Designing a minibinder for a DUF695 domain-containing protein

Our target is a DUF695 domain-containing protein from Streptomycetaceae: MICRVATWIDGTDFARYALVPEELLPMWEGTEADAVIDEYVSVLRLAGRDVLTLGAEPLPVTWLAEPLAFARWCHADDDTGLLSAVRAAMPADGWEDVVSVELGGRYVLADAAYEAERIVDSLRSTQQPVEALRVELPPRRYHVQSLTIDPDPETRFMLDRLLPE

We start from this 82-residue minibinder: GGHMSPEEMVKFLKAALKSLYLFLAKKGSPDAELAKALIDKLANIDEDELNDEFLDFLVDFFEKHGLSEDTVHVIKYYKRHR

Predicted complex (target, then binder):
């Protein structure tokens, strides 16, 4: 069994992750299962703030702070080459524009159906499985762009990057 | 790490089918009933029933509806590496 290099949330119940502003967690009630179901990446509103969602596939997800990208694990033997593959993909022409969004500050990434209490419990726990990830972003407008990469025939990751404007 | 156990594959497939079910039900597709039946089957599936014939059926089903290209990649990888 191969150890993982990154910290991954191992999947979702309904193929949606939400990036919830940390200061708004006390009012976060989770999404209904059918909210934004037919969109890959979308934006919800919570108390005047945008909540970015990553949908369509119940794949494990991680946050890569240096390239400002989410990666979803489609298939691979391990993730030792993930960061190198993401860096190599950054200048690629195939990135698809999805939305532009204003983000900034502290967020938590978790299954979109999870309520605040479950997210907070995960953040306090050092036990597996990991169900929430902290994300911190400089305040600014971002282009959200998506790309699926195959660094080799046995490796496939889905990427969503936050490109500063 | 990268290879799913049969238990992990069942969990993954149930999540993917729940998402597809909700999409199909919202559209009024009769295939929503099939998706629901597959979720129920997976809840009670024996390991020997998670076979190539069933997995190939699932691939065809996901491909028909176009929402889950990467789900298809996951199933094919599982078949190659189990």
């Amino acid at each position: 069994m191969i150890c993982r290099v990154a910290t991954w949330i191992d999947g979702t119940d309904f193929a949606r992750y939400a990036l919830v502003p940390e200061e708004l967690l006390p009012m976060w009630e989770g999404t209904e299962a059918d909210a934004v179901i037919d969109e890959y990446v979308s934006v919800l509103r919570l108390a005047g703030r945008d909540v970015l969602t990553l949908g369509a596939e119940p794949l494990p997800v991680t946050w890569l702070a240096e390239p400002l990208a989410f990666a979803r694990w489609c298939h691979a033997d391990d993730d030792t080459g993930l960061l190198s593959a993401v860096r190599a993909a950054m200048p690629a022409d195939g990135w698809e524009d999805v939305v532009s969004v204003e983000l900034g500050g502290r967020y938590v990434l978790a299954d979109a159906a999870y309520e605040a209490e479950r997210i907070v419990d995960s953040l306090r726990s050092t036990q597996q499985p990991v169900e929430a990830l902290r994300v911190e972003l400089p305040p600014r407008r971002y282009h959200v762009q998506s790309l699926t990469i195959d660094p080799d025939p046995e490796t496939r990751f889905m990427l969503d990057r936050l490109l500063p404007e | 790490g990268g290879h799913m156990s049969p238990e992990e594959m069942v969990k993954f497939l149930k999540a993917a089918l729940k998402s597809l079910y909700l999409f199909l039900a919202k559209k009024g597709s009769p295939d929503a009933e099939l998706a629901k039946a597959l979720i129920d089957k997976l809840a009670n599936i024996d390991e020997d029933e998670l076979n190539d014939e069933f997995l190939d059926f699932l691939v065809d089903f996901f491909e028909k509806h176009g929402l889950s290209e990467d789900t298809v990649h996951v199933i094919k990888y599982y078949k190659r590496h189990r």

Every structure and outcome here is a computed prediction, untested by experiment.

We begin by making L22E, H73R and Y77H in the starting design, our first parent. Owing to these edits, the predicted complex weakens sharply. In the parent, L22 rests on target A33 and I37, H73 lies against target R156, and Y77 meets target H75 while hydrogen bonding to A76 and D77 beside it. The variant cannot be placed reliably, so we can only suspect the new charges or the missing tyrosine.

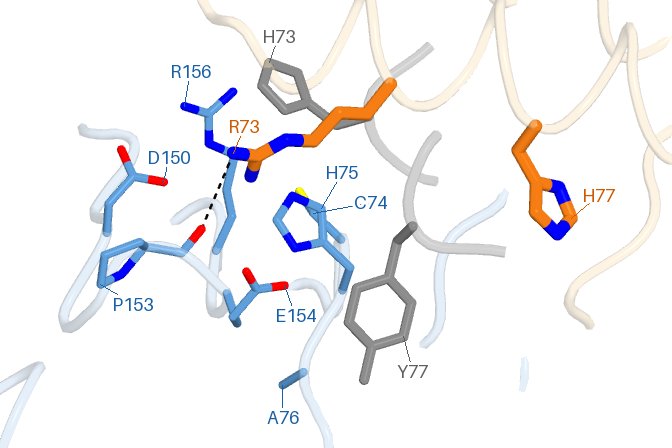
Binder edits H73R and Y77H near target H75, A76 and R156, with old side chains gray, new ones orange and target residues blue. Dashes in these pictures mark polar contacts in a single prediction; only those that persist from model to model count as bonds in the text.

Next come K26Y, D70L and Y77N. The modelled interaction loses much of its strength against the parent. Binder K26 only grazes the target, but D70 forms a salt bridge with target R156. Leucine cannot do that, and asparagine lacks the ring and reach of Y77. Either loss could matter, though the new arrangement is too uncertain to tell.

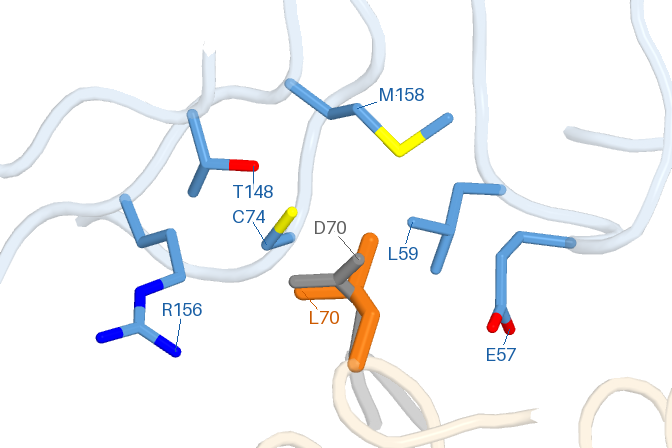
Binder edit D70L among target E57, C74, R156 and M158.

Now take S19R, E69G and Y77R. According to the prediction, this variant binds far worse than the parent, with no dependable placement. A large side chain replaces the lightly touching S19, and glycine removes the E69 salt bridge to target R156. Every step so far has replaced Y77, which hints at its importance without isolating it.

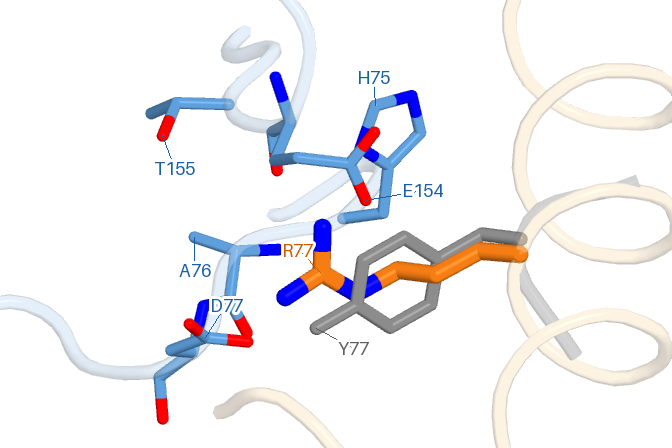
Binder edit Y77R, laid onto the parent's pose, near target H75, A76 and D77.

Step four pairs F23G with H81Q. Judged against the parent, they confer greatly diminished predicted binding. In the parent, F23 leans on target D38 and H81 hydrogen bonds to target E154. Glycine may loosen the binder's first helix, but again we have no trustworthy structure to inspect.

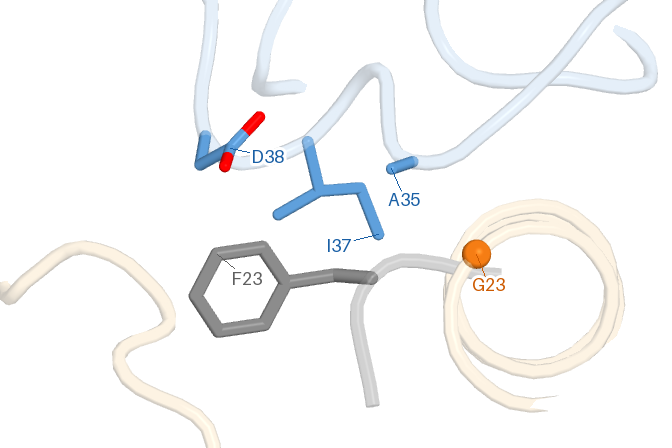
Binder edit F23G beside target A35, I37 and D38.

We turn to G2A and F12Y. One would expect this variant to bind more tightly than the parent. Tyrosine, in the first helix, keeps the ring against target P58 and L59 and adds a hydrogen bond to target E57, which binder S68 now bonds to as well. Binder position 2 trades a backbone hydrogen bond with target D77 for contact with target W73. The extra bonding around E57 may explain the gain, and we carry both edits forward in a new parent.

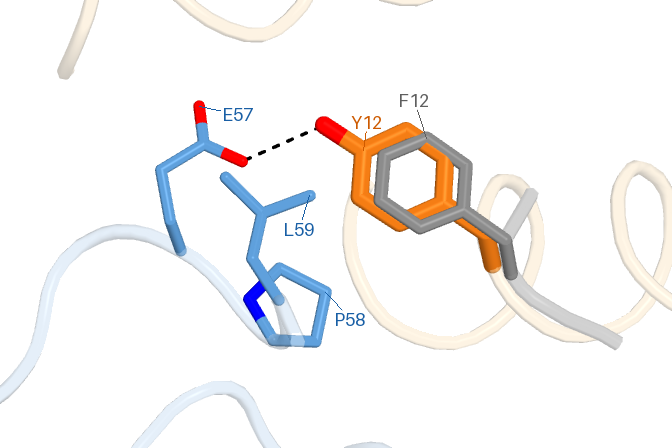
Binder edit F12Y beside target E57, P58 and L59.

Introduced into this parent, F61L and S68G produce a loss in computed binding. Binder position 61, in the third helix, has no lasting target contact before or after, while glycine in the loop gives up the S68 hydrogen bond to target E57. The cost could lie there or within the binder's own fold.

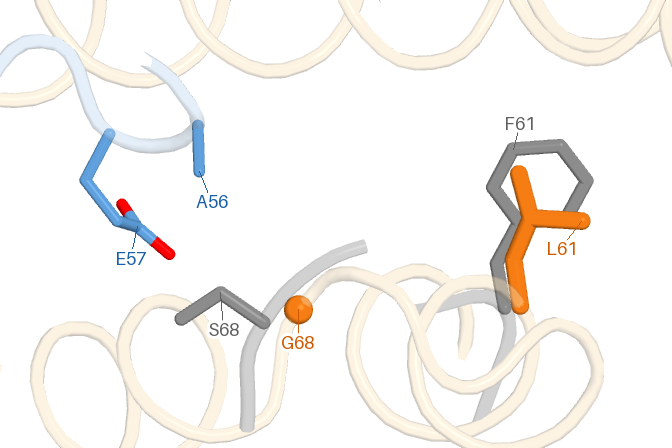
Binder edits S68G and F61L, with target A56 and E57.

Step seven combines L67Y, S68G and D70Q. Owing to these edits, the modelled complex strengthens. Where L67 only brushed the target, Y67 settles on target A56. In the fourth helix, Q70 replaces the salt bridge to target R156 with a hydrogen bond, bonds through its backbone to target E57, and touches target L59 in place of C74. Binder S19 gains a hydrogen bond to the backbone of target A56, although Y12 loses its bond to target E57 and L22 leaves target I37.

Plausibly, a neutral amide sits more comfortably than aspartate beside the acidic E57, though no single edit can take the credit. Notice that S68G has now appeared in both a loss and a gain. All three edits pass into the new parent.

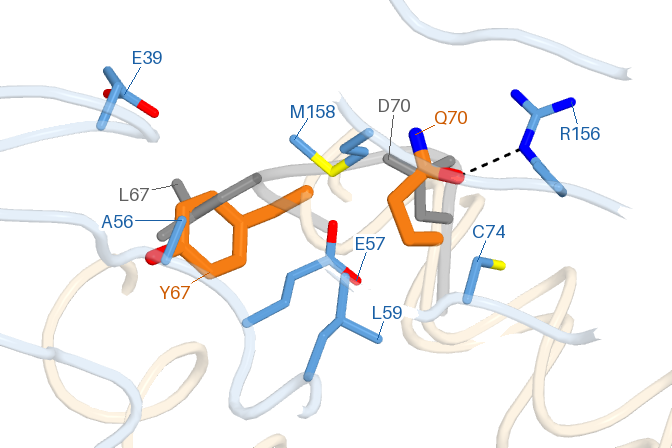
Binder edits D70Q and L67Y among target A56, E57, L59 and R156.

With Y12W and Y67L, the predicted interaction loses strength against the parent. Tryptophan stays on target P58 and L59 and even adds a hydrogen bond to the P58 backbone, while binder position 67 shifts from target A56 to D38. Extra bulk at 12 or the missing ring at 67 may outweigh that new bond.

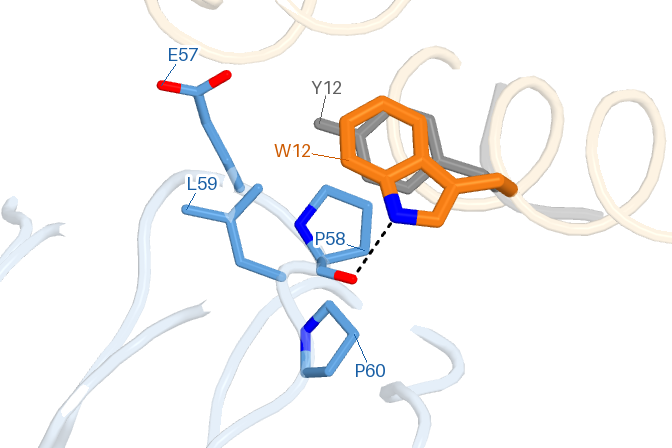
Binder edit Y12W beside target P58, L59 and P60.

Now consider K18Q, K26N and R80L. According to the prediction, this variant binds much as the parent does, so the parent stays. Q18 rests on target F14 as the lysine did, N26 picks up target V36, and L80 gives up the salt bridge to target E154. That bridge is either dispensable or compensated here.

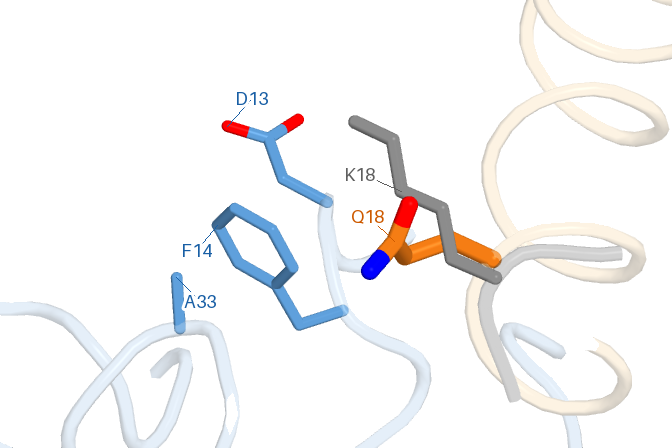
Binder edit K18Q near target D13, F14 and A33.

Judged against the parent, A2S, A15M and R80A confer diminished binding in the prediction. Binder positions 2 and 80 lose their hold on target D77 and E154. Methionine keeps target P58 but moves from D13 to G11 and T12, and binder L22 takes over from K18 on target F14. Since losing R80 was tolerable a moment ago, crowding at 15 is a reasonable suspect, as is the serine.

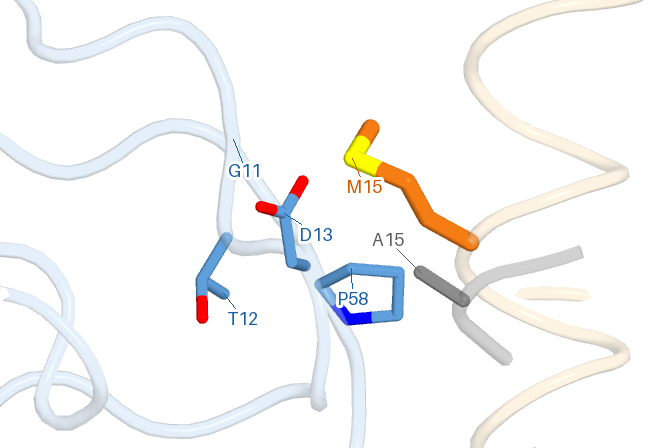
Binder edit A15M among target G11, T12, D13 and P58.

Next we try Q70N and H73K. One would expect this variant to bind about as tightly as the parent. Asparagine keeps the hydrogen bonds to target E57 and R156 and adds another to E57. Lysine leaves target C74 and brings a positive charge close to target R156. These effects may cancel, or both may be small, and neither edit is kept.

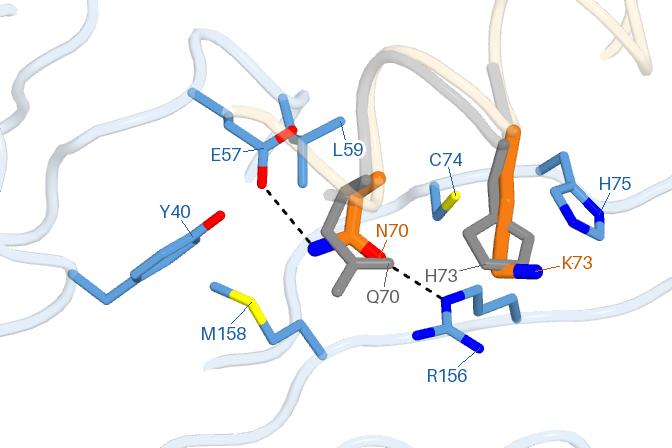
Binder edits Q70N and H73K near target E57, C74 and R156.

Introduced into the parent, G1L and Y77M produce a large loss in predicted binding. The binder's first residue had little contact to lose. Methionine still touches target H75, but the tyrosine's hydrogen bonds to target D77 and the A76 backbone are gone. Nearby, binder H73 comes away from target R156, and binder V74 from target C74. The likely reading is that Y77 anchors this stretch of the fourth helix.

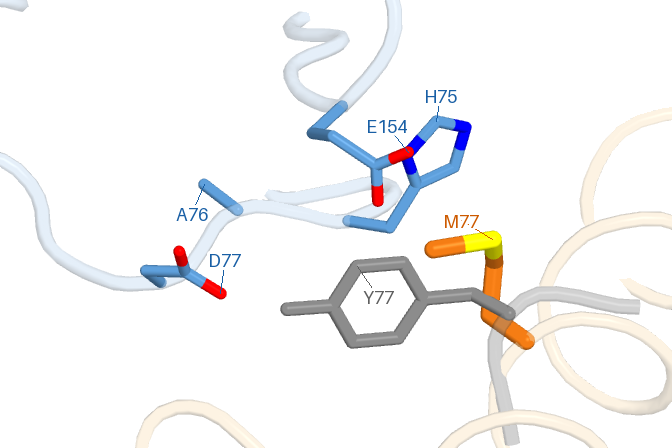
Binder edit Y77M beside target H75, A76 and D77.

Step thirteen brings A2G and Y67F. With these edits, the modelled complex holds about as well as before, and the parent stands. Glycine only skims target D77, where alanine rested. Phenylalanine moves from target A56 to D38, just as leucine did in step eight, so the A56 contact alone seems unlikely to explain that earlier loss.

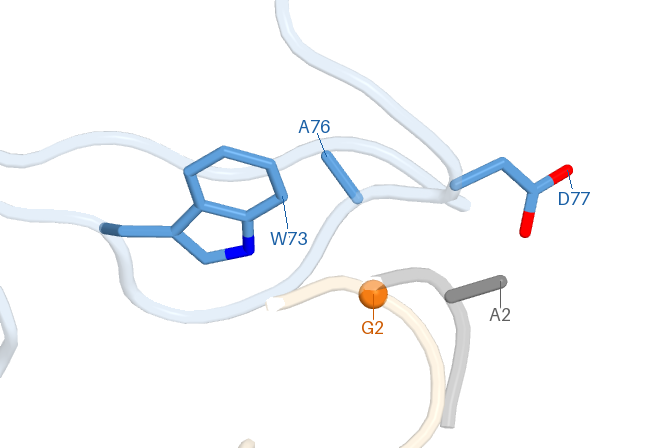
Binder edit A2G near target W73, A76 and D77.

The interaction made by the A2E and E69D variant roughly keeps the predicted strength of the parent. Binder E2 gains a salt bridge to target R4, contact with target W73 and a backbone hydrogen bond to target D77. The shorter D69, meanwhile, loses the bridge to target R156. A gain in one place may be paying for a loss in another, and we keep the parent.

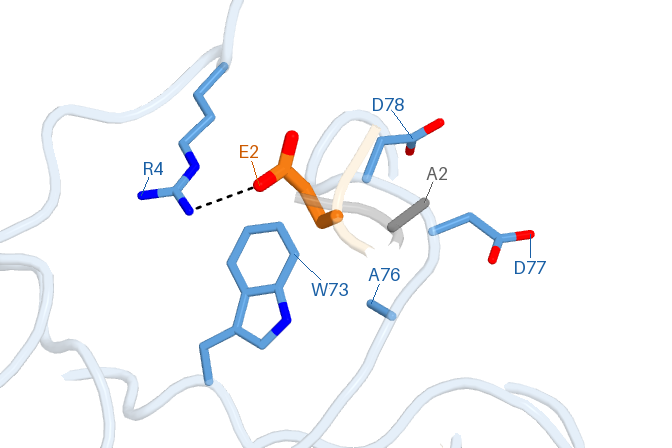
Binder edit A2E near target R4, W73 and D77.

Then come A16Y and L22I. According to the prediction, this variant binds far worse than the parent. Binder position 16 still touches target P58, and position 22 moves from target D34 to I37. But look further out: binder S19 loses its hydrogen bond to target A56, and binder T71 loses its bonds to target E57. The bulky tyrosine probably wedges the binder away from this loop, though isoleucine may contribute.

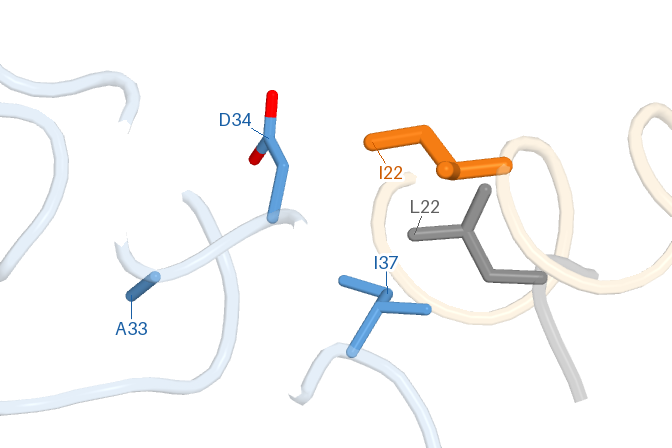
Binder edit L22I beside target A33, D34 and I37.

A2G and Y12F together reverse step five. Judged against the parent, they confer no clear change in computed binding, and are not adopted. Phenylalanine covers target P58 and L59 as tyrosine does, and although position 2 loosens, binder H3 gains a hydrogen bond to target D77. Recall that Y12 lost its bond to target E57 in step seven, which may be why the reversal costs so little now.

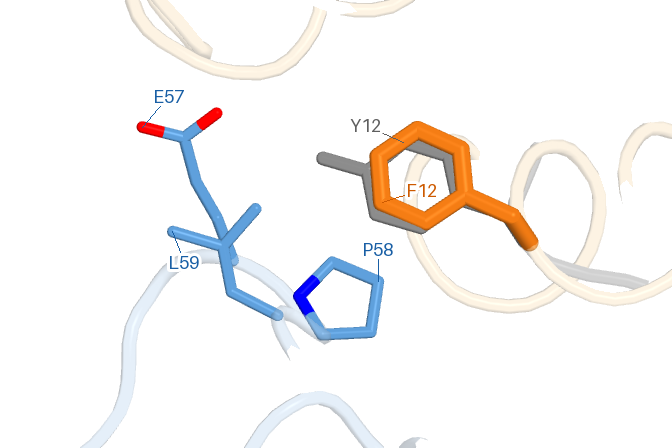
Binder edit Y12F beside target E57, P58 and L59.

Now we make A2G, L22A and F23V. One would expect binding about as tight as that of the parent, which we retain. A22 keeps only a faint touch on target D34, and V23 grazes target D38, where F23 no longer had a lasting contact. With G2, binder H3 again bonds to target D77. In this parent, large side chains at 22 and 23 appear unnecessary.

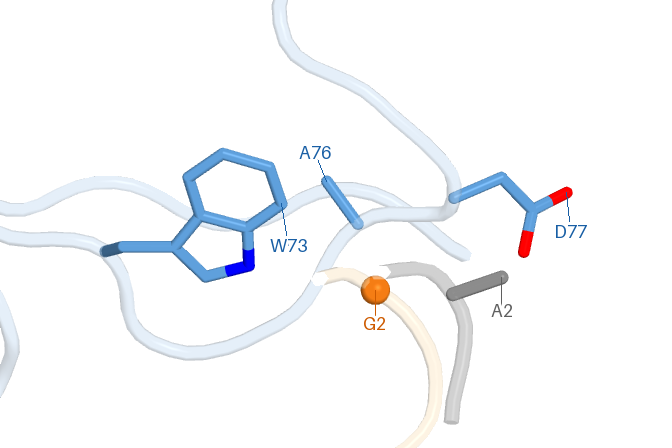
Binder edit A2G, with target W73, A76 and D77.

Introduced into the parent, A2S and H73F produce a loss in predicted binding. Serine stays against target D77, while phenylalanine keeps target R156 but loses target C74. Lysine also lost that contact without a net penalty, so the contacts do not settle the cause. Both variants carrying A2S have fared worse, so we cannot rule out the serine.

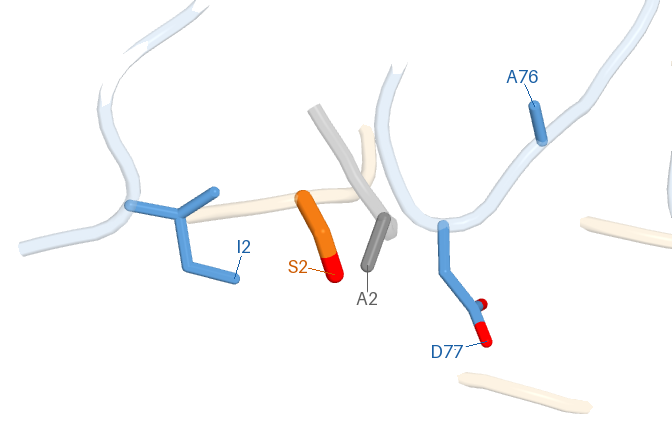
Binder edit A2S near target I2, A76 and D77.

The best design overall is therefore the one from step seven, carrying G2A, F12Y, L67Y, S68G and D70Q. It is predicted to bind far better than the start, with a confidently modelled interface.

Here is its sequence: GAHMSPEEMVKYLKAALKSLYLFLAKKGSPDAELAKALIDKLANIDEDELNDEFLDFLVDFFEKHGYGEQTVHVIKYYKRHR

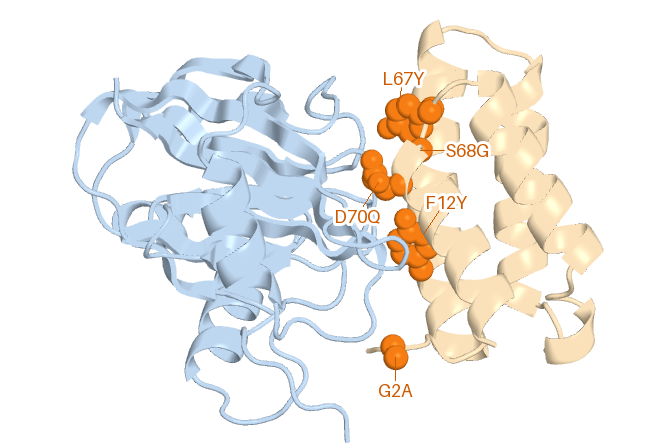
The whole final complex, with the target pale blue, the binder pale orange and side chains that differ from the start as orange spheres.

So what does this target want? Because edits always came in groups, each preference is an inference. The predictions favor a close fit around the target loop from A56 to L59. On the binder, that means tyrosine or phenylalanine at 12 and 67, small alanines at 15 and 16, and hydrogen bonds from S19 and T71. At binder position 70, they favor a neutral amide, glutamine or asparagine, between target E57 and R156.

Further along the fourth helix, they favor keeping Y77, whose ring and hydroxyl engage target H75, A76 and D77. Binder H73 and V74 support it against target C74, and H81 reaches target E154. There seems to be more freedom at binder positions 18, 22, 23, 26, 69 and 80, and position 2 accepts glycine, alanine or glutamate. The predictions argue against replacing Y77 or adding bulk at 12, 15 or 16, where the binder meets target P58, and more tentatively against glycine at 23, serine at 2 and phenylalanine at 73.